The starting design was a 64-residue minibinder that lay with its second and third helices against a NarL/FixJ family DNA-binding response regulator from Pseudomonadota.

Target sequence: MAIAVYVIGRHTLVRESIEMVLAHESDFDVHRGAGTGTEALRQIPEACPDVVLCDLTLPDARAVDVIPLLIGNDGTPRVVVLSEMDDGPWPARVMRAGASGCISLSSEVCELIKAVRKAAAGRPYLASAIARNLAFSPGTESVDPFDMLSPRELAVAALLVQGVRQKEVARRLGVNAKTVGTYKARLQKKLGVAHTVALLHLAKRYDRLGKLDMAGLLTR

Starting binder: MSLAEKFRDRFGTDNKQAMDFFIGIYDDLMDDSEDLGDTEEEILRRAYKATARDLGLKDLHPDN

Binder helix 2 set F21 and I25 against a nonpolar patch around target L134, while its aspartates paired with target K114, K118 and R123. Helix 3 reached target A92, R96 and the stretch from L134 to G139.

All structures and binding outcomes here were computed, not measured. Each variant carried swaps in the template, the best binder so far, and was compared with it.

## Variant 1: positions 20, 28 and 54

D20->P, D28->E and D54->A changed residues touching target P124, S128 and A131, and R96, respectively. The binder with these swaps was predicted to match the template, which was kept. P20 and E28 retained the old contacts, though E28 neared the like-charged target E111, and A54's backbone bonded to target S142 instead. Small gains and losses may have cancelled.

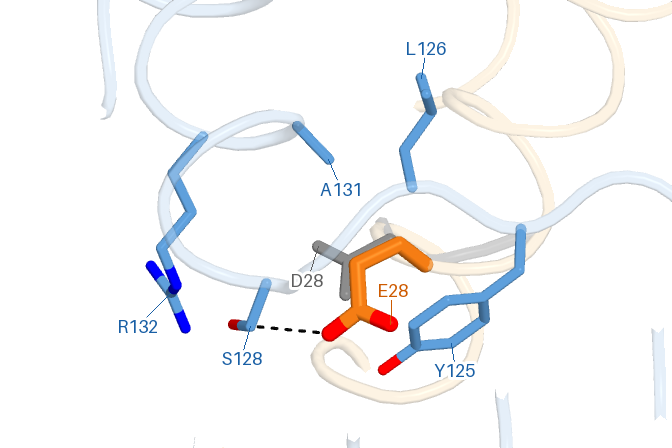
D28->E near target S128 and A131, with the old side chain gray, the new one orange and target residues blue. Dashes in these pictures mark polar contacts in a single prediction; a bond that most other predictions lack is treated as absent in the text.

## Variant 2: positions 17, 23 and 46

Q17->I, I23->L and R46->L replaced residues resting on target M95 and R96, P124, and F136, respectively. The binder bearing them was expected to stick worse than the template. No reliable pose emerged, and no single swap could be blamed.

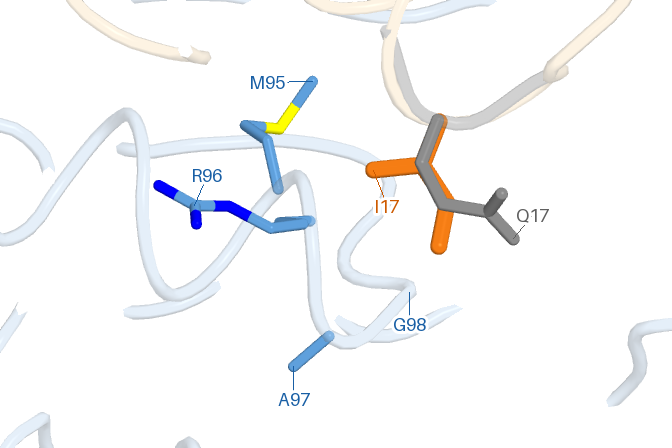
Q17->I overlaid on the template's pose, near target M95 and R96.

## Variant 3: position 29

L29->V shortened a side chain lying against target A135. This variant's affinity was estimated to be lower than the template's. Its placement was uncertain, but valine may have fitted less well, and it favors helices less than leucine does.

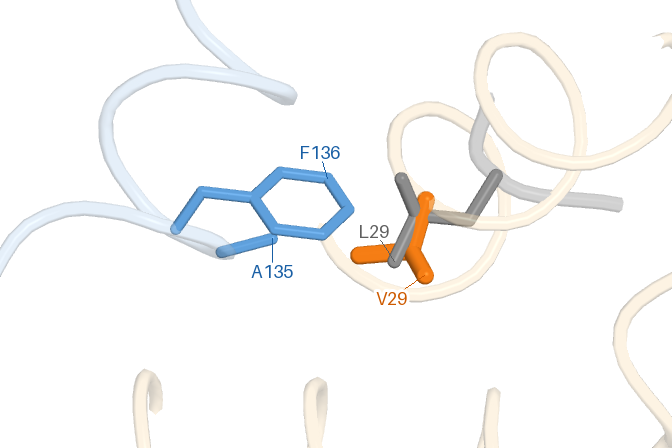
L29->V overlaid on the template's pose, near target A135 and F136.

## Variant 4: positions 46, 50 and 55

R46->F, A50->T and L55->H altered helix 3 where it met target F136, grazed L134 and leaned on A92. With these swaps included, the binder was predicted to underperform the template. There was no dependable pose to explain why.

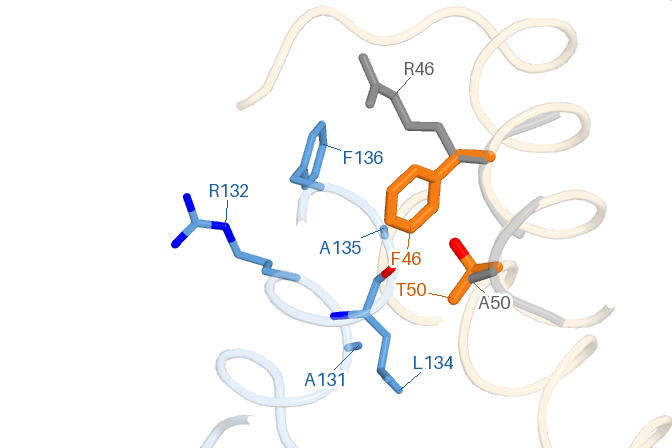
R46->F and A50->T overlaid on the template's pose, near target L134 and F136.

## Variant 5: position 25

I25->Y put an aromatic ring where isoleucine had met target L134. The binder with this swap underperformed the template in the prediction. It could not be placed with confidence; tyrosine was perhaps too bulky for the site.

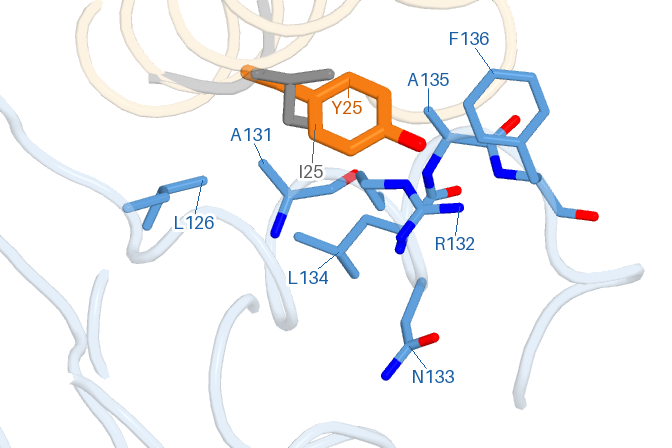
I25->Y overlaid on the template's pose, near target A131 and L134.

## Variant 6: position 54

D54->Y replaced an aspartate whose backbone hydrogen-bonded to target R96. The binder bearing it was modelled as sticking worse than the template. Its pose was unresolved, leaving the cause open.

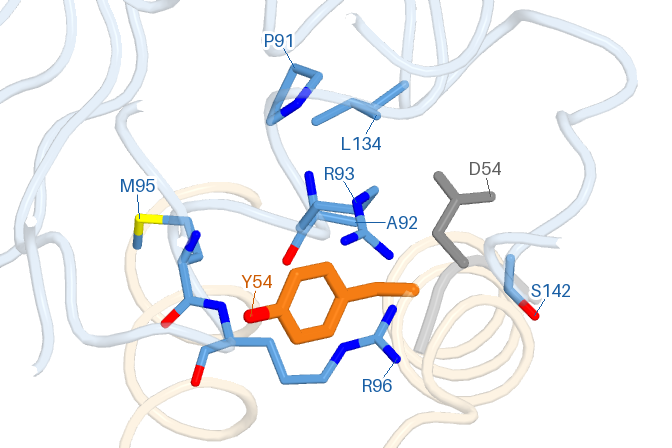
D54->Y overlaid on the template's pose, near target A92 and R96.

## Variant 7: position 53

R53->I removed an arginine that hydrogen-bonded to the backbone of target L134 and S137 and lay along P138 and G139. Estimated affinity fell below the template's. No trustworthy pose was found, but isoleucine's side chain cannot donate hydrogen bonds, a likely reason.

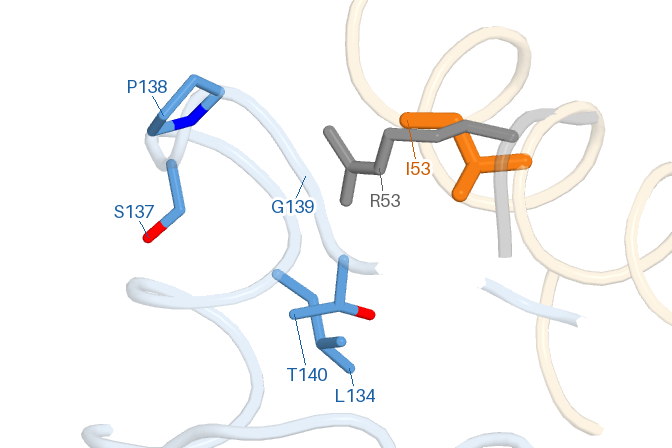
R53->I overlaid on the template's pose, near target L134 and S137.

## Variant 8: position 38

D38->L changed a binder loop residue that only brushed target F136. With leucine included, the binder was predicted to outbind the template by a wide margin, and it became the new template. L38 settled against target F136, whose ring probably suited a hydrocarbon neighbor better than a charged one. Binder D28 and L36 also gained contacts with target R132, and binder R46 bonded to the backbone of target A135.

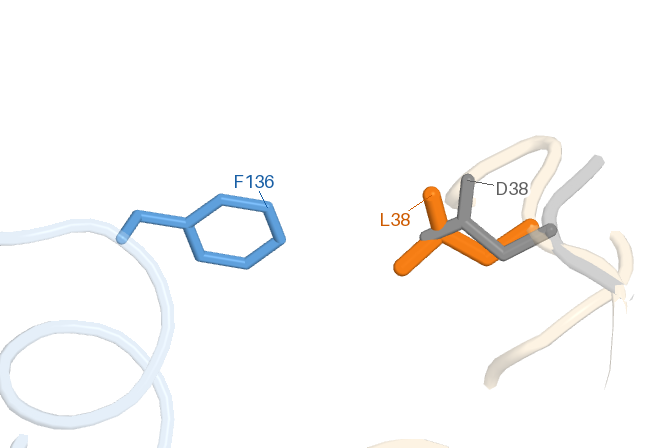
D38->L beside target F136.

## Variant 9: positions 3, 32 and 55

L3->I, D32->N and L55->F came together. L3 had no steady target contact, D32 formed a salt bridge with target R132, and L55 touched target A92 and R96. The binder with all three was computed to outbind the template and replaced it.

I3 still made no lasting contact, N32 gave up the salt bridge, and F55 lay against target M95 and R96. Aromatic rings pack well with methionine and arginine, but no swap was tested alone, so the gain belonged to the set.

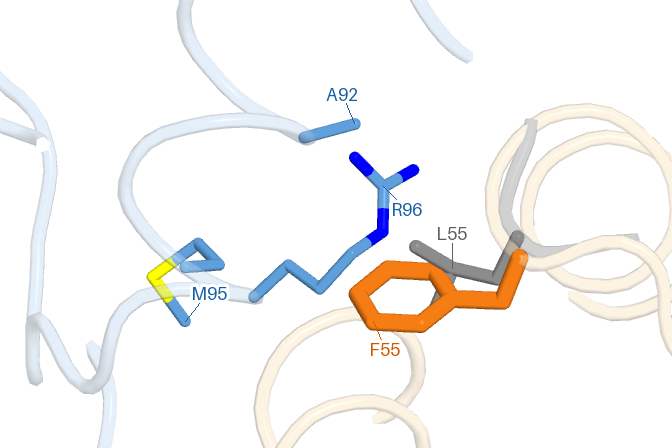
L55->F near target M95 and R96, with the old binder overlaid on the new pose.

## Variant 10: position 54

D54->L replaced a residue that now touched target A92 as well as R96. The binder bearing it was expected to stick far worse than the template. No convincing pose emerged, so contacts could not explain the drop.

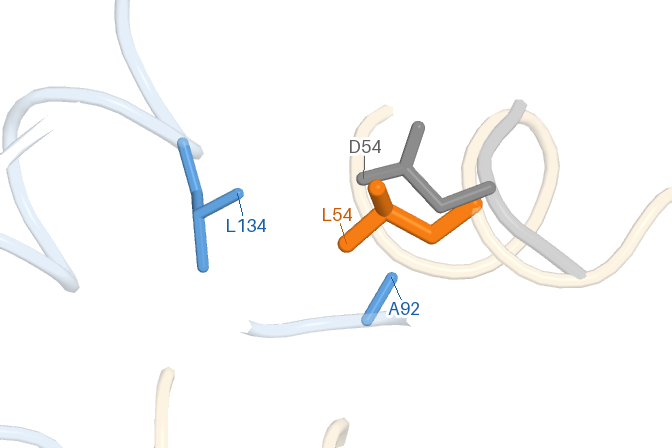
D54->L overlaid on the template's pose, near target A92 and L134.

## Variant 11: position 54

D54->Y returned in the newer template, where the aspartate met target A92 and R96. Affinity was estimated to be close to the template's, and aspartate stayed. Y54 kept both contacts and added target L134, while binder R53 lost its bonds to the backbone of target L134 and P138, possibly an even trade. Set beside variant 6, this suggested that a swap's effect depends on the rest of the binder.

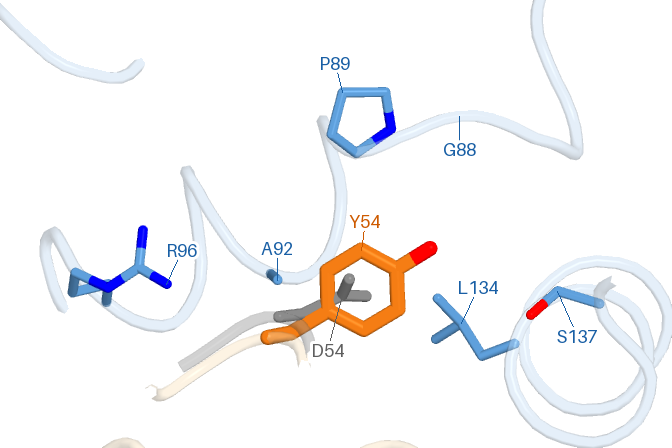
D54->Y near target A92, R96 and L134.

## Variant 12: position 46

R46->Y removed an arginine that rested on target F136 and hydrogen-bonded to target Y206 and the A135 backbone. With this swap included, the binder was predicted to underperform the template badly, and its pose was uncertain. Tyrosine probably could not reproduce arginine's flexible reach and bonding. Both earlier variants lacking R46 had also lost ground, though they carried other swaps.

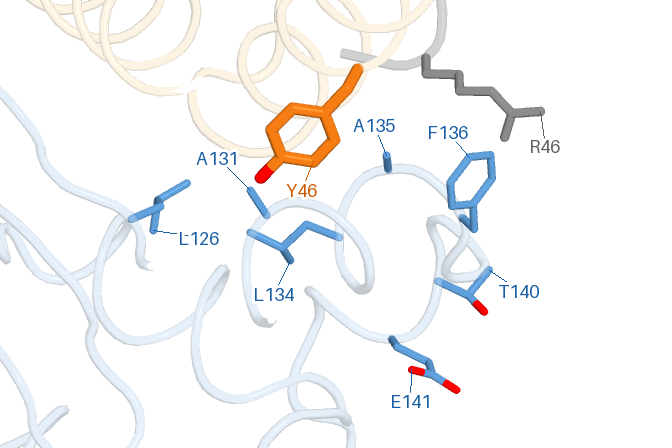
R46->Y near target A135 and F136.

## Variant 13: position 28

D28->S shortened a residue that hydrogen-bonded to target S128 and touched A131. The binder with serine was predicted to outbind the template and took its place. S28 bonded to the backbone of target L126 instead, and binder D54 gained a backbone bond to target S142. A small, neutral hydroxyl may have suited this target loop better than aspartate or glutamate did.

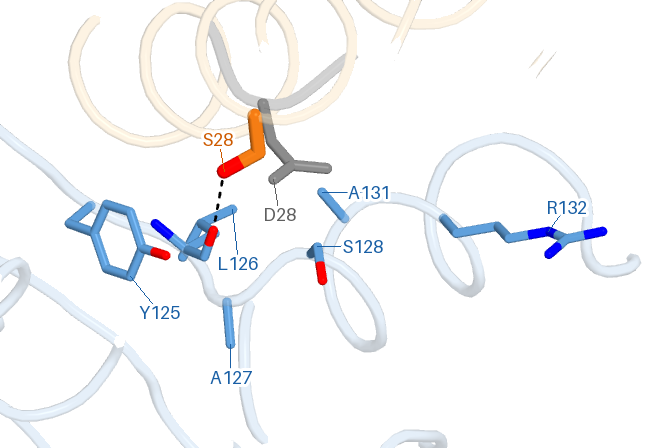
D28->S near target L126 and S128.

## Variant 14: position 29

L29->W enlarged the residue lying on target A131 and A135. The binder bearing it was modelled as sticking far worse than the template. W29 additionally reached target R132 and F136, but binder D27 lost its salt bridge, L36 its packing and R46 its bond to target A135. The ring probably disturbed its neighbors. Since valine also fared worse, the site appeared to prefer leucine's size and shape.

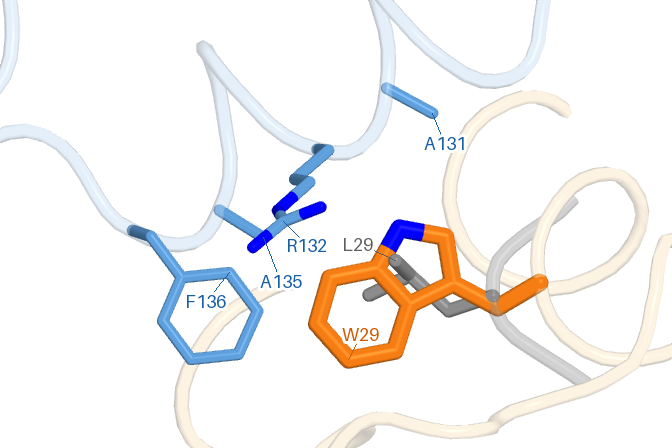
L29->W near target A131, R132, A135 and F136.

## Variant 15: position 24

G24->V added a branched side chain where glycine skimmed target P124 and L126. Affinity was estimated to be far lower than the template's. V24 pressed on target M95, P124, Y125 and L126, while binder D27 lost its salt bridge to target K118. Valine may have been too large for so close an approach.

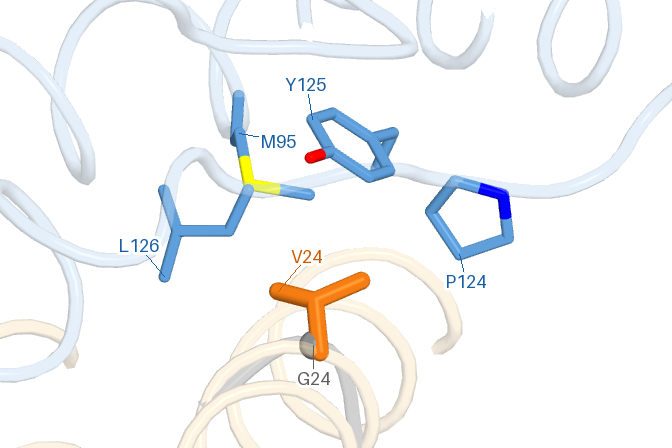
G24->V near target M95, P124 and L126, with the old binder overlaid on the new pose.

## Variant 16: position 24

G24->A added just a methyl group at the same spot beside target P124 and L126. With alanine included, the binder was expected to track the template closely, and glycine stayed. A24 touched target P124, Y125 and L126, and binder E34 and G37 gained bonds to target H195, but the links to target K118 and S142 were lost. There seemed to be room for a methyl, without net benefit.

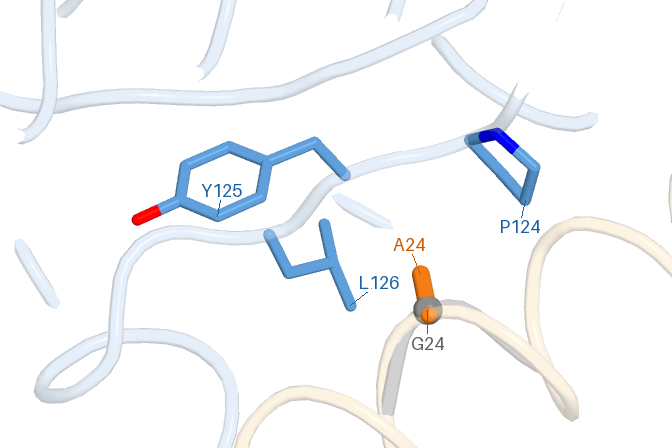
G24->A near target P124, Y125 and L126.

## The final design

The best design was variant 13, carrying L3->I, D28->S, D32->N, D38->L and L55->F. It was predicted to bind far better than the start, with a confidently modelled interface.

Final binder: MSIAEKFRDRFGTDNKQAMDFFIGIYDSLMDNSEDLGLTEEEILRRAYKATARDFGLKDLHPDN

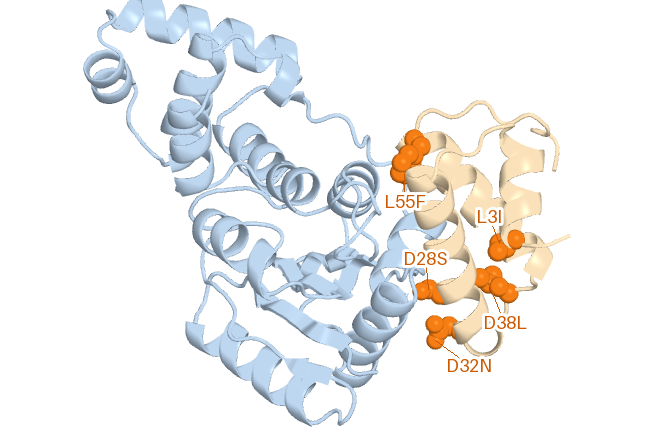
The final complex, with the target pale blue, the binder pale orange and side chains that differ from the start as orange spheres.

The predictions favored nonpolar binder side chains on two target patches: F21, I25 and F55 around target A92, M95 and L134, and L29 and L38 over target A131, A135 and F136. Leucine in place of aspartate beside target F136 gave the clearest gain. Around these patches, the favored design used arginines at 46 and 53 and a small serine at 28 to bond to the target's backbone, and retained D27 and D31 opposite target K118 and K114.

The predictions argued against replacing either arginine, putting large aromatics at binder positions 25 or 29, shortening L29, or exceeding alanine's size at 24. Hydrophobic replacements for binder D54 were neutral at best. Extra contacts at one position tended not to pay when they cost neighboring residues their hydrogen bonds or salt bridges.